The surface that this binder covered was mostly helical, a patch of leucine, methionine, isoleucine and proline bordered by acidic side chains and a histidine. It belonged to a DNA-packaging protein from Paracoccaceae.

The target had this sequence: MTAPTLAGLQDHLSFTDDMAGYDVALLEQMLGAATATIERRLGFAVAVQFPAGWPDPLLLAVNMLAAHWYENREVTGAEAREIPFGVADIISDFRDWSF

The binder, a miniprotein of 82 residues, began as: SRELRYALRDLMDIVKFIIEIDDVALRKQMIKYFERYINHSEDLMEEEFLRKAKERLEILKAATTEEEVKKAAQDLKDYLSQ

This is the structural model for those sequences.
Amino acid sequence: MTAPTLAGLQDHLSFTDDMAGYDVALLEQMLGAATATIERRLGFAVAVQFPAGWPDPLLLAVNMLAAHWYENREVTGAEAREIPFGVADIISDFRDWSF
Amino acid sequence: SRELRYALRDLMDIVKFIIEIDDVALRKQMIKYFERYINHSEDLMEEEFLRKAKERLEILKAATTEEEVKKAAQDLKDYLSQ
């Protein structure tokens, strides 16, 4: 069963093995926030819609968003809440937009 | 620029994912995301850099075997990381 993980986010950030303990609590917080944001934008819980596990594009989207916030954690205001184009594009594809 | 750095980071992440995928349909989906993103970011890039990146993207899109796809994706990733 696949879902967003700390190890996946660390790999996305190019962490080496000796960095495994670096910012763990903060990274877990960013991962959780990114996951929740993506599910809110989708309008459904991913595990419910995809019971076999998260589709790989949505896993990538979570990691890209969490990395964006982690790397810009000192930025405030509208820029701090910005969702990169690549993340929004993936979300759009998975949202039911039949109208 | 910051916006350019972010776009290049994201594009490299997408192509890294393409290299790791074995599913043909999923790979084609990720190539579409890459293409839309690079097109969205055209104004951020120098004309010659963009042209050469798009040449490599077209080779990737035309690739048919697993070996061809992974080579083309790696070449594109290497170019973006120069």

Two of its helices faced the target. Nobody measured binding here, and every structure and outcome was a computed prediction. Each variant was compared with the best design up to that point, the baseline.

The first mutation was Gln29His, in the binder's second helix, where glutamine only grazed the target's Pro57 and Phe94. The model suggested that it left affinity far lower than before. The binder could no longer be placed reliably on the target, so there were no contacts to explain the loss. The starting design remained the baseline.

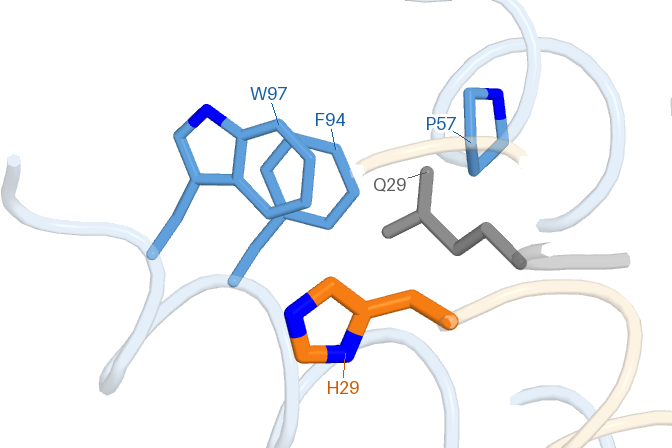
Gln29His, with the old side chain in gray, the new one in orange, and target residues Pro57, Phe94 and Trp97 in blue. Only one of the repeated predictions is pictured each time, with dashes for its possible hydrogen bonds; a bond that most other predictions lack is treated as absent in the text.

Next came Asp13Ser, in the first helix, where aspartate lay against the target's His12 and hydrogen-bonded to it. The predicted verdict: probably a better binder. Serine kept both interactions, while the binder's Asp10 gained a hydrogen bond to His12 and its Arg9 settled against the same ring. Perhaps the small, neutral side chain let its neighbors gather around the histidine. This variant became the baseline.

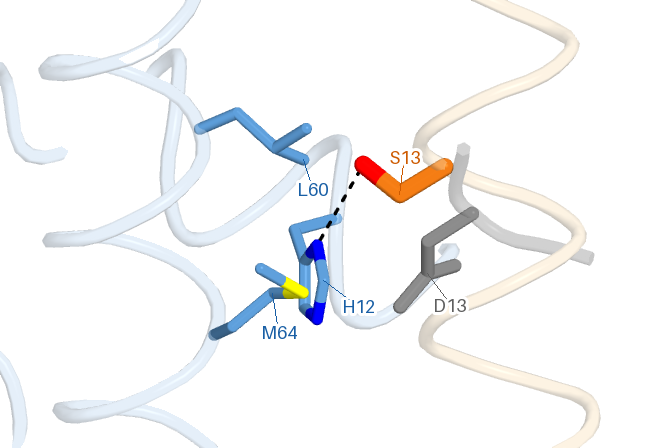
Asp13Ser, with target residues His12, Leu60 and Met64.

One variant combined Phe17Leu, Gln29Arg and Tyr33Leu. Phe17, in the first helix, rested on the target's Asp56 and Leu60. In the second, Gln29 brushed the target's Asp93, while Tyr33 covered Pro57, Asp89 and Ile90 and hydrogen-bonded to Asp93. Modeling suggested that the binder lost affinity with these mutations. Leu17 kept the old partners and Arg29 made a salt bridge to Asp93, but Leu33 reached only Asp89 and Ile90. Losing the tyrosine may have mattered, although no single mutation could be blamed. None was kept.

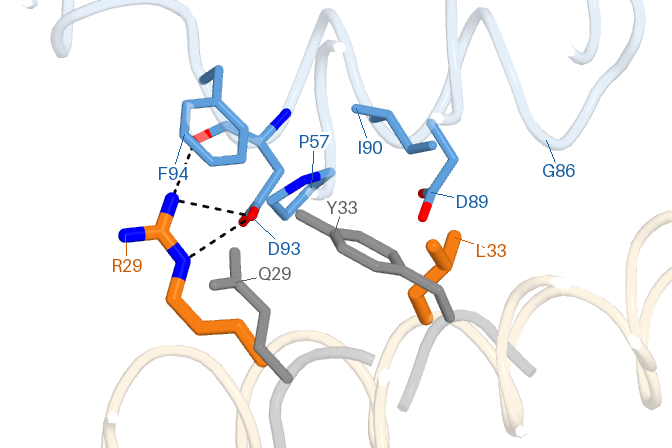
Tyr33Leu and Gln29Arg, with target residues including Pro57, Asp89, Ile90 and Asp93.

Lys16Ala shortened a first-helix side chain that hydrogen-bonded to the backbone of the target's Asp11. Adding it was expected to make binding weaker. Alanine made no lasting contact with the target, which suggested that the lysine's long reach had provided a useful tether. Lysine stayed.

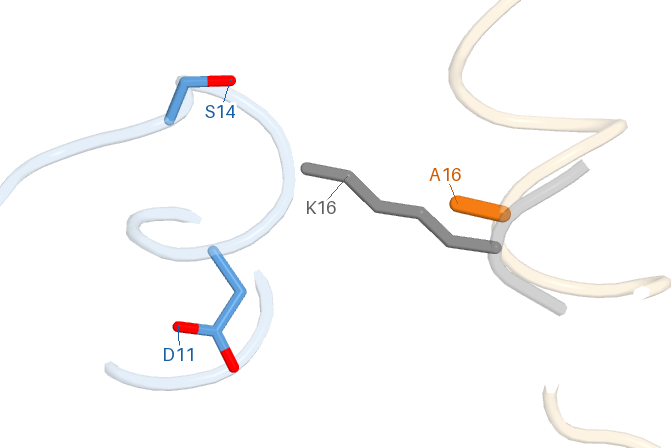
Lys16Ala, with target residues Asp11 and Ser14.

Tyr33Arg put a positive charge where the binder's ring had met the target's Pro57, Asp89, Ile90 and Asp93. The model put affinity far below the baseline's. Arginine formed salt bridges with both aspartates and still touched Ile90, but it left Pro57, and the binder's Asp10 lost its bond to the target's His12. Matching the charges apparently could not make up for the altered fit, and tyrosine was retained.

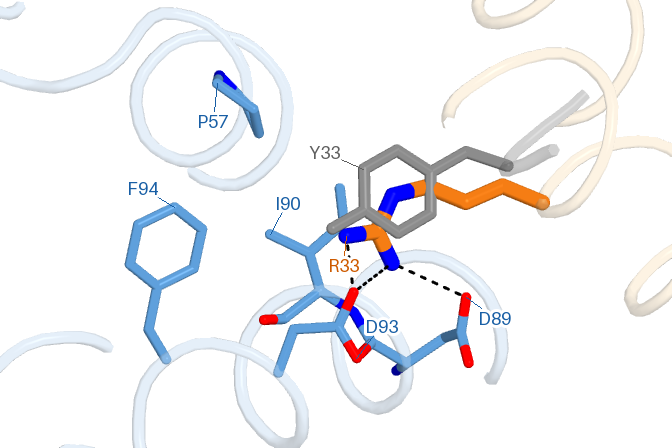
Tyr33Arg, with target residues Pro57, Asp89, Ile90, Asp93 and Phe94.

Asp10Phe replaced the first-helix aspartate that hydrogen-bonded to the target's His12 and leaned on Met64. The prediction read: probably a much worse binder. The ring found the target's Leu60, Met64 and Gly86, but could not supply the hydrogen bond. That polar link seemed to be worth more than extra hydrophobic contact, and the baseline stood.

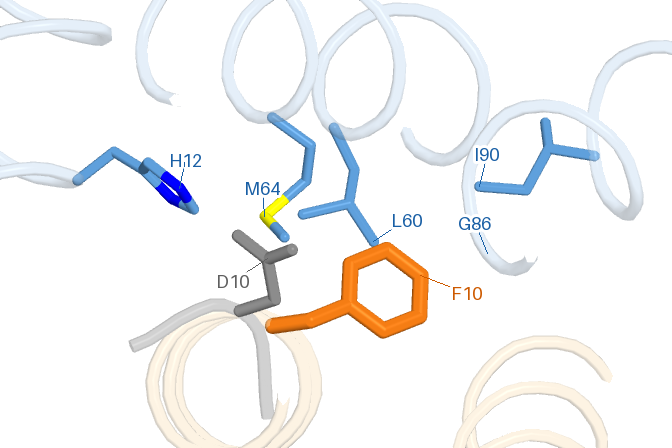
Asp10Phe, with target residues His12, Leu60, Met64, Gly86 and Ile90.

Phe17Tyr added a hydroxyl to the ring lying over the target's Asp56 and Leu60. Modeling suggested that the binder retained about the same affinity. Tyrosine touched the same residues, so the hydroxyl appeared to bring neither benefit nor cost. Phenylalanine stayed in the baseline.

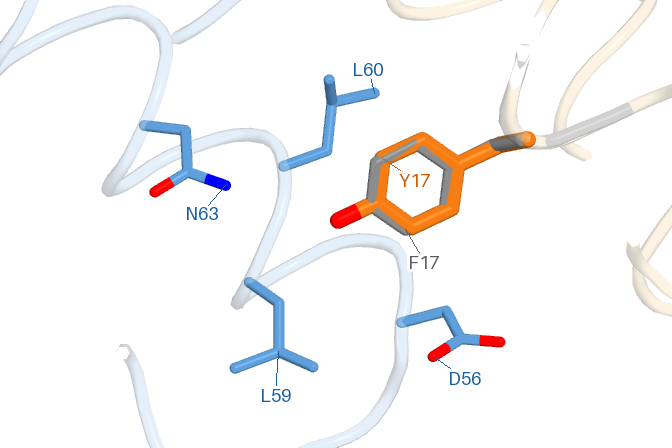
Phe17Tyr, with target residues Asp56, Leu59, Leu60 and Asn63.

Phe17His offered the same target pair, Asp56 and Leu60, a smaller and more polar ring. This was expected to make little difference to binding. Histidine held on to Leu60 but left Asp56, while the binder's Arg9 picked up the target's Ala67. The position seemed to tolerate some variety, but the mutation was not carried forward.

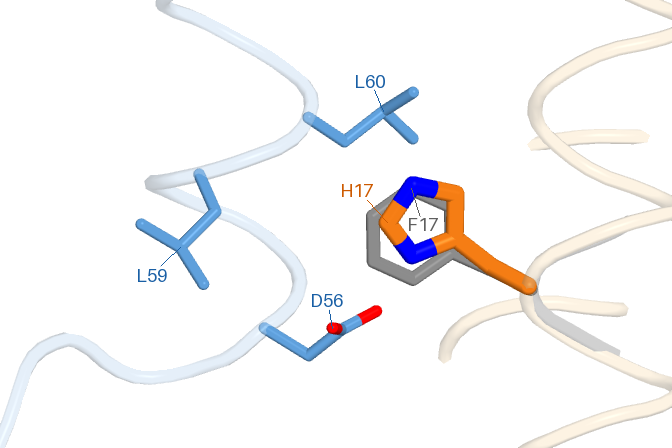
Phe17His, with target residues Asp56, Leu59 and Leu60.

Asp10Val put a compact hydrophobic side chain where aspartate had met the target's His12 and Met64. The model suggested that it left affinity lower than before. Valine still touched Met64 but had no way to hydrogen-bond to His12, which pointed to the missing bond as a cost even without a bulky ring. Aspartate stayed.

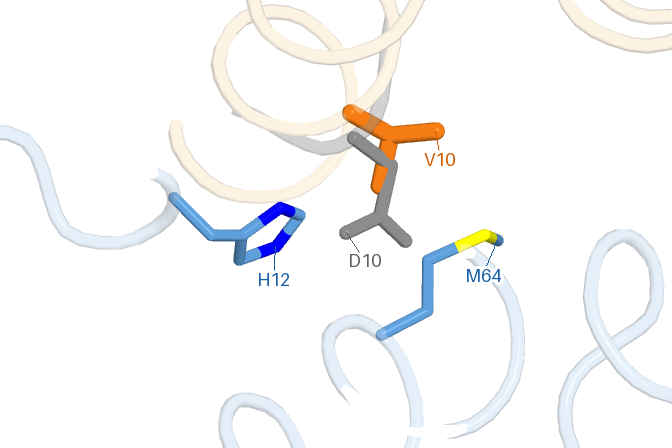
Asp10Val, with target residues His12 and Met64.

Then Tyr6Trp, Phe17Met and Tyr33His came together. Tyr6, in the first helix, had touched the target's Glu71 and Asn72; Phe17 had touched Asp56 and Leu60; and Tyr33 had spanned Pro57, Asp89, Ile90 and Asp93. The computed verdict: probably a neutral change. Trp6 hydrogen-bonded to Glu71, Met17 added Pro57, and His33 hydrogen-bonded to Asp89 while giving up Pro57 and Asp93. Gains and losses may have canceled, though their separate effects were unknown. The baseline did not change.

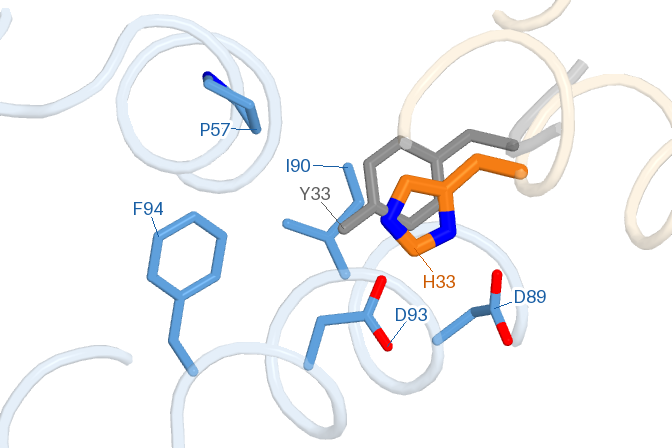
Tyr33His, with target residues Pro57, Asp89, Ile90, Asp93 and Phe94.

Asp10His exchanged the carboxylate beside the target's His12 and Met64 for a polar ring. In the modeling, the binder lost a great deal of affinity. The new histidine touched Met64 but made no hydrogen bond to His12. Polarity alone seemed insufficient, perhaps because the site called for aspartate's charge or its short reach. The variant was dropped.

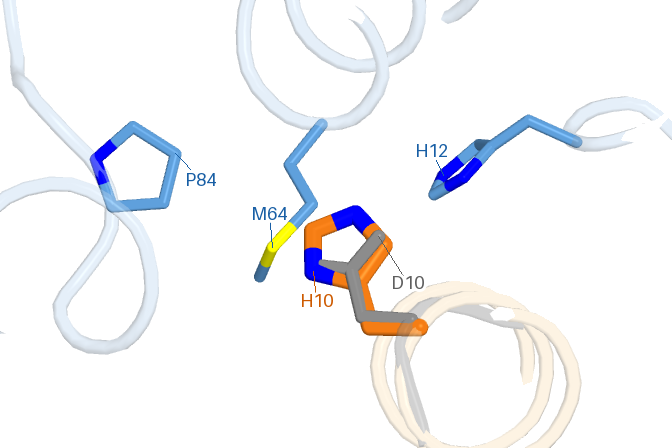
Asp10His, with target residues His12, Met64 and Pro84.

Asp10Tyr replaced that same partner of the target's His12 and Met64 with a longer, hydroxyl-tipped ring. Adding it was predicted to make binding much weaker. Like phenylalanine, tyrosine reached the target's Leu60, Met64 and Gly86 and gave up the bond to His12, the likely common cost of these replacements. Aspartate again remained.

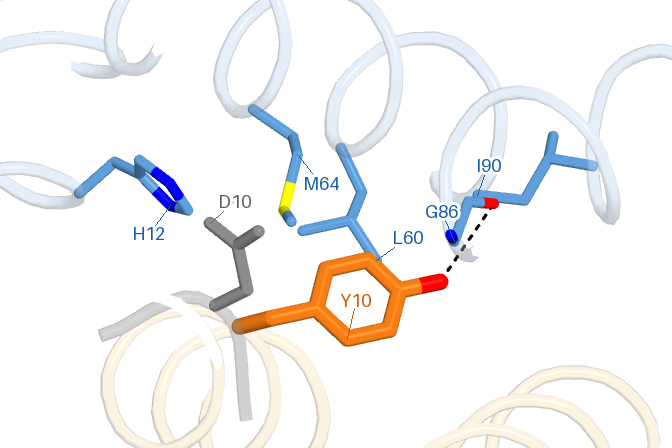
Asp10Tyr, with target residues His12, Leu60, Met64, Gly86 and Ile90.

Arg9Thr shortened a first-helix residue that lay along the target's His12 and Leu13 and formed a salt bridge with Glu71. The model suggested that it left affinity higher than before. Threonine touched only His12, and the binder's Tyr37 gained contact with the target's Met64. The contacts did not readily explain the gain, though an exposed salt bridge often contributes little in water. Thr9 joined Ser13 in the baseline.

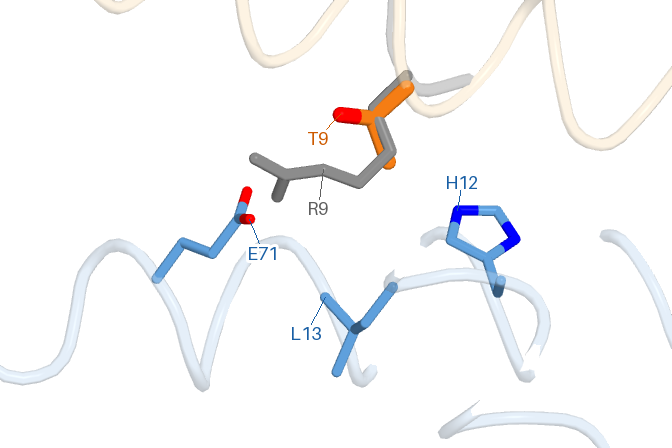
Arg9Thr, with target residues His12, Leu13 and Glu71.

Another variant carried Ile21Val, Leu26Phe and Tyr37His. Ile21, in a binder loop, touched the target's Asp56. In the second helix, Leu26 touched the target's Asp56 and Pro57, and Tyr37 its Met64 and Gly86. The prediction this time: probably a far worse binder. Val21 kept Asp56 and Phe26 added Pro55, but His37 only skimmed the surface, and the bond from the binder's Asp10 to His12 disappeared. Either loss might have contributed, and the whole set was discarded.

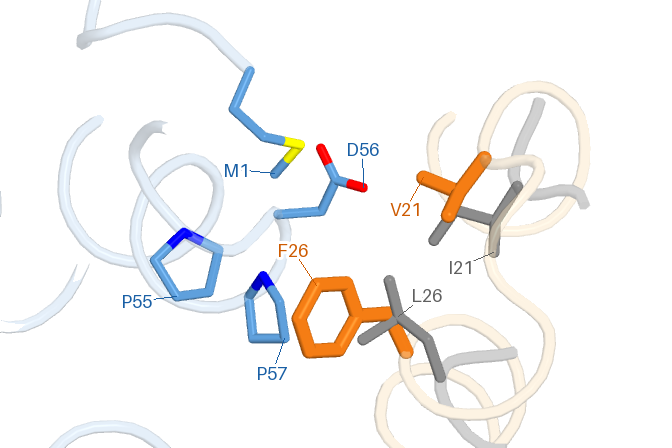
Leu26Phe and Ile21Val, with target residues Met1, Pro55, Asp56 and Pro57.

Phe17Trp, Met30Val and Tyr37Phe were also made together. In this baseline, Phe17 rested on the target's Asp56, Leu59 and Leu60; Met30, in the second helix, on Pro57 and Leu60; and Tyr37 on Met64 and Gly86. Modeling suggested a large loss of affinity. No trustworthy arrangement of the complex emerged, so contacts could not say why, and the baseline held.

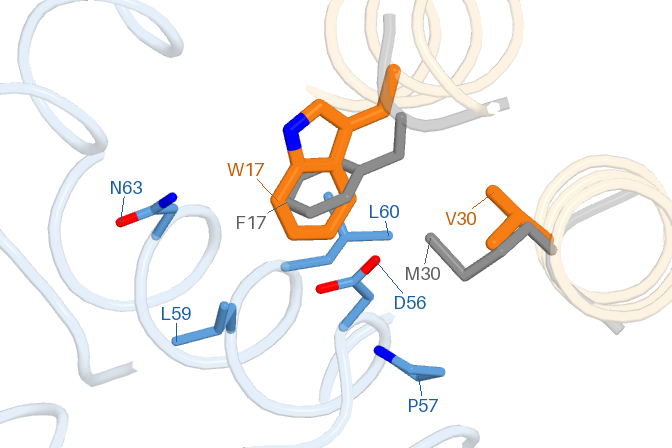
Phe17Trp and Met30Val, with target residues Asp56, Pro57, Leu59, Leu60 and Asn63.

The next variant combined Ile14Met, Ile21Met and Gln29His. Ile14, in the first helix, touched the target's Leu60, Ile21 touched Asp56, and Gln29 by now hydrogen-bonded to Asp93. Adding these mutations was expected to make binding tighter. Met14 reached both Leu60 and Met64, Met21 stayed on Asp56, and His29 kept the hydrogen bond while meeting the target's Trp97, as did the binder's Leu26. Broader hydrophobic coverage may have helped, and all three were kept. Gln29His alone had fared very badly in the starting design, so its effect may have depended on its surroundings.

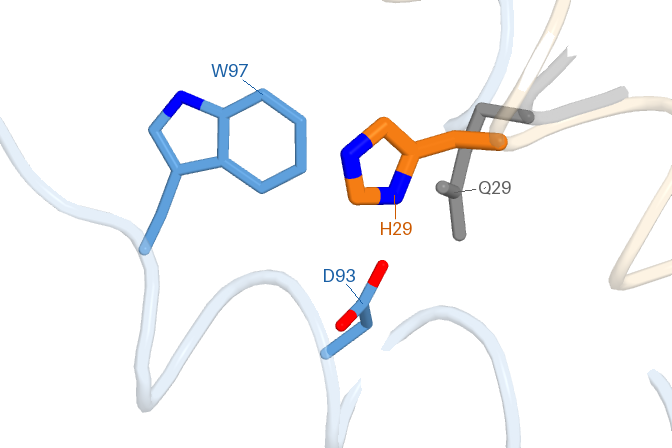
Gln29His, with target residues Asp93 and Trp97.

That variant was the best overall. With Arg9Thr, Asp13Ser, Ile14Met, Ile21Met and Gln29His, it had a confidently modeled interface and was predicted to bind far better than the starting design.

Its sequence was: SRELRYALTDLMSMVKFIIEMDDVALRKHMIKYFERYINHSEDLMEEEFLRKAKERLEILKAATTEEEVKKAAQDLKDYLSQ

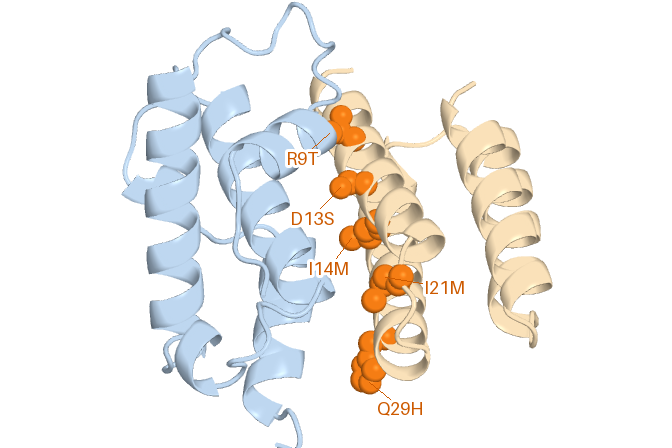
The whole final complex, with the target in pale blue, the binder in pale orange, and side chains that differ from the start as orange spheres.

So what did this target want from a binder? Around its His12, the predictions favored short polar side chains: threonine at binder position 9, serine at 13 and, above all, a hydrogen-bonding aspartate at 10. They also favored Lys16, which reached the backbone of the target's Asp11.

Over the target's Asp56, Pro57, Leu60 and Met64, the favored design laid a largely hydrophobic face of Met14, Phe17, Met21, Leu26, Met30 and Tyr37, with tyrosine or histidine also tolerated at 17. Near the target's Ile90, Asp93 and Trp97, it used rings that could both cover surface and hydrogen-bond, Tyr33 and His29. Several of these positions changed only in groups, so their individual needs remained less certain.

The predictions argued against valine or a ring at binder position 10, alanine at 16 and arginine at 33, and they urged caution at 37, where both variants that removed the tyrosine fared very badly. Extra hydrophobic contacts and new salt bridges were not favored when they came at the expense of the hydrogen bond between the binder's Asp10 and the target's His12.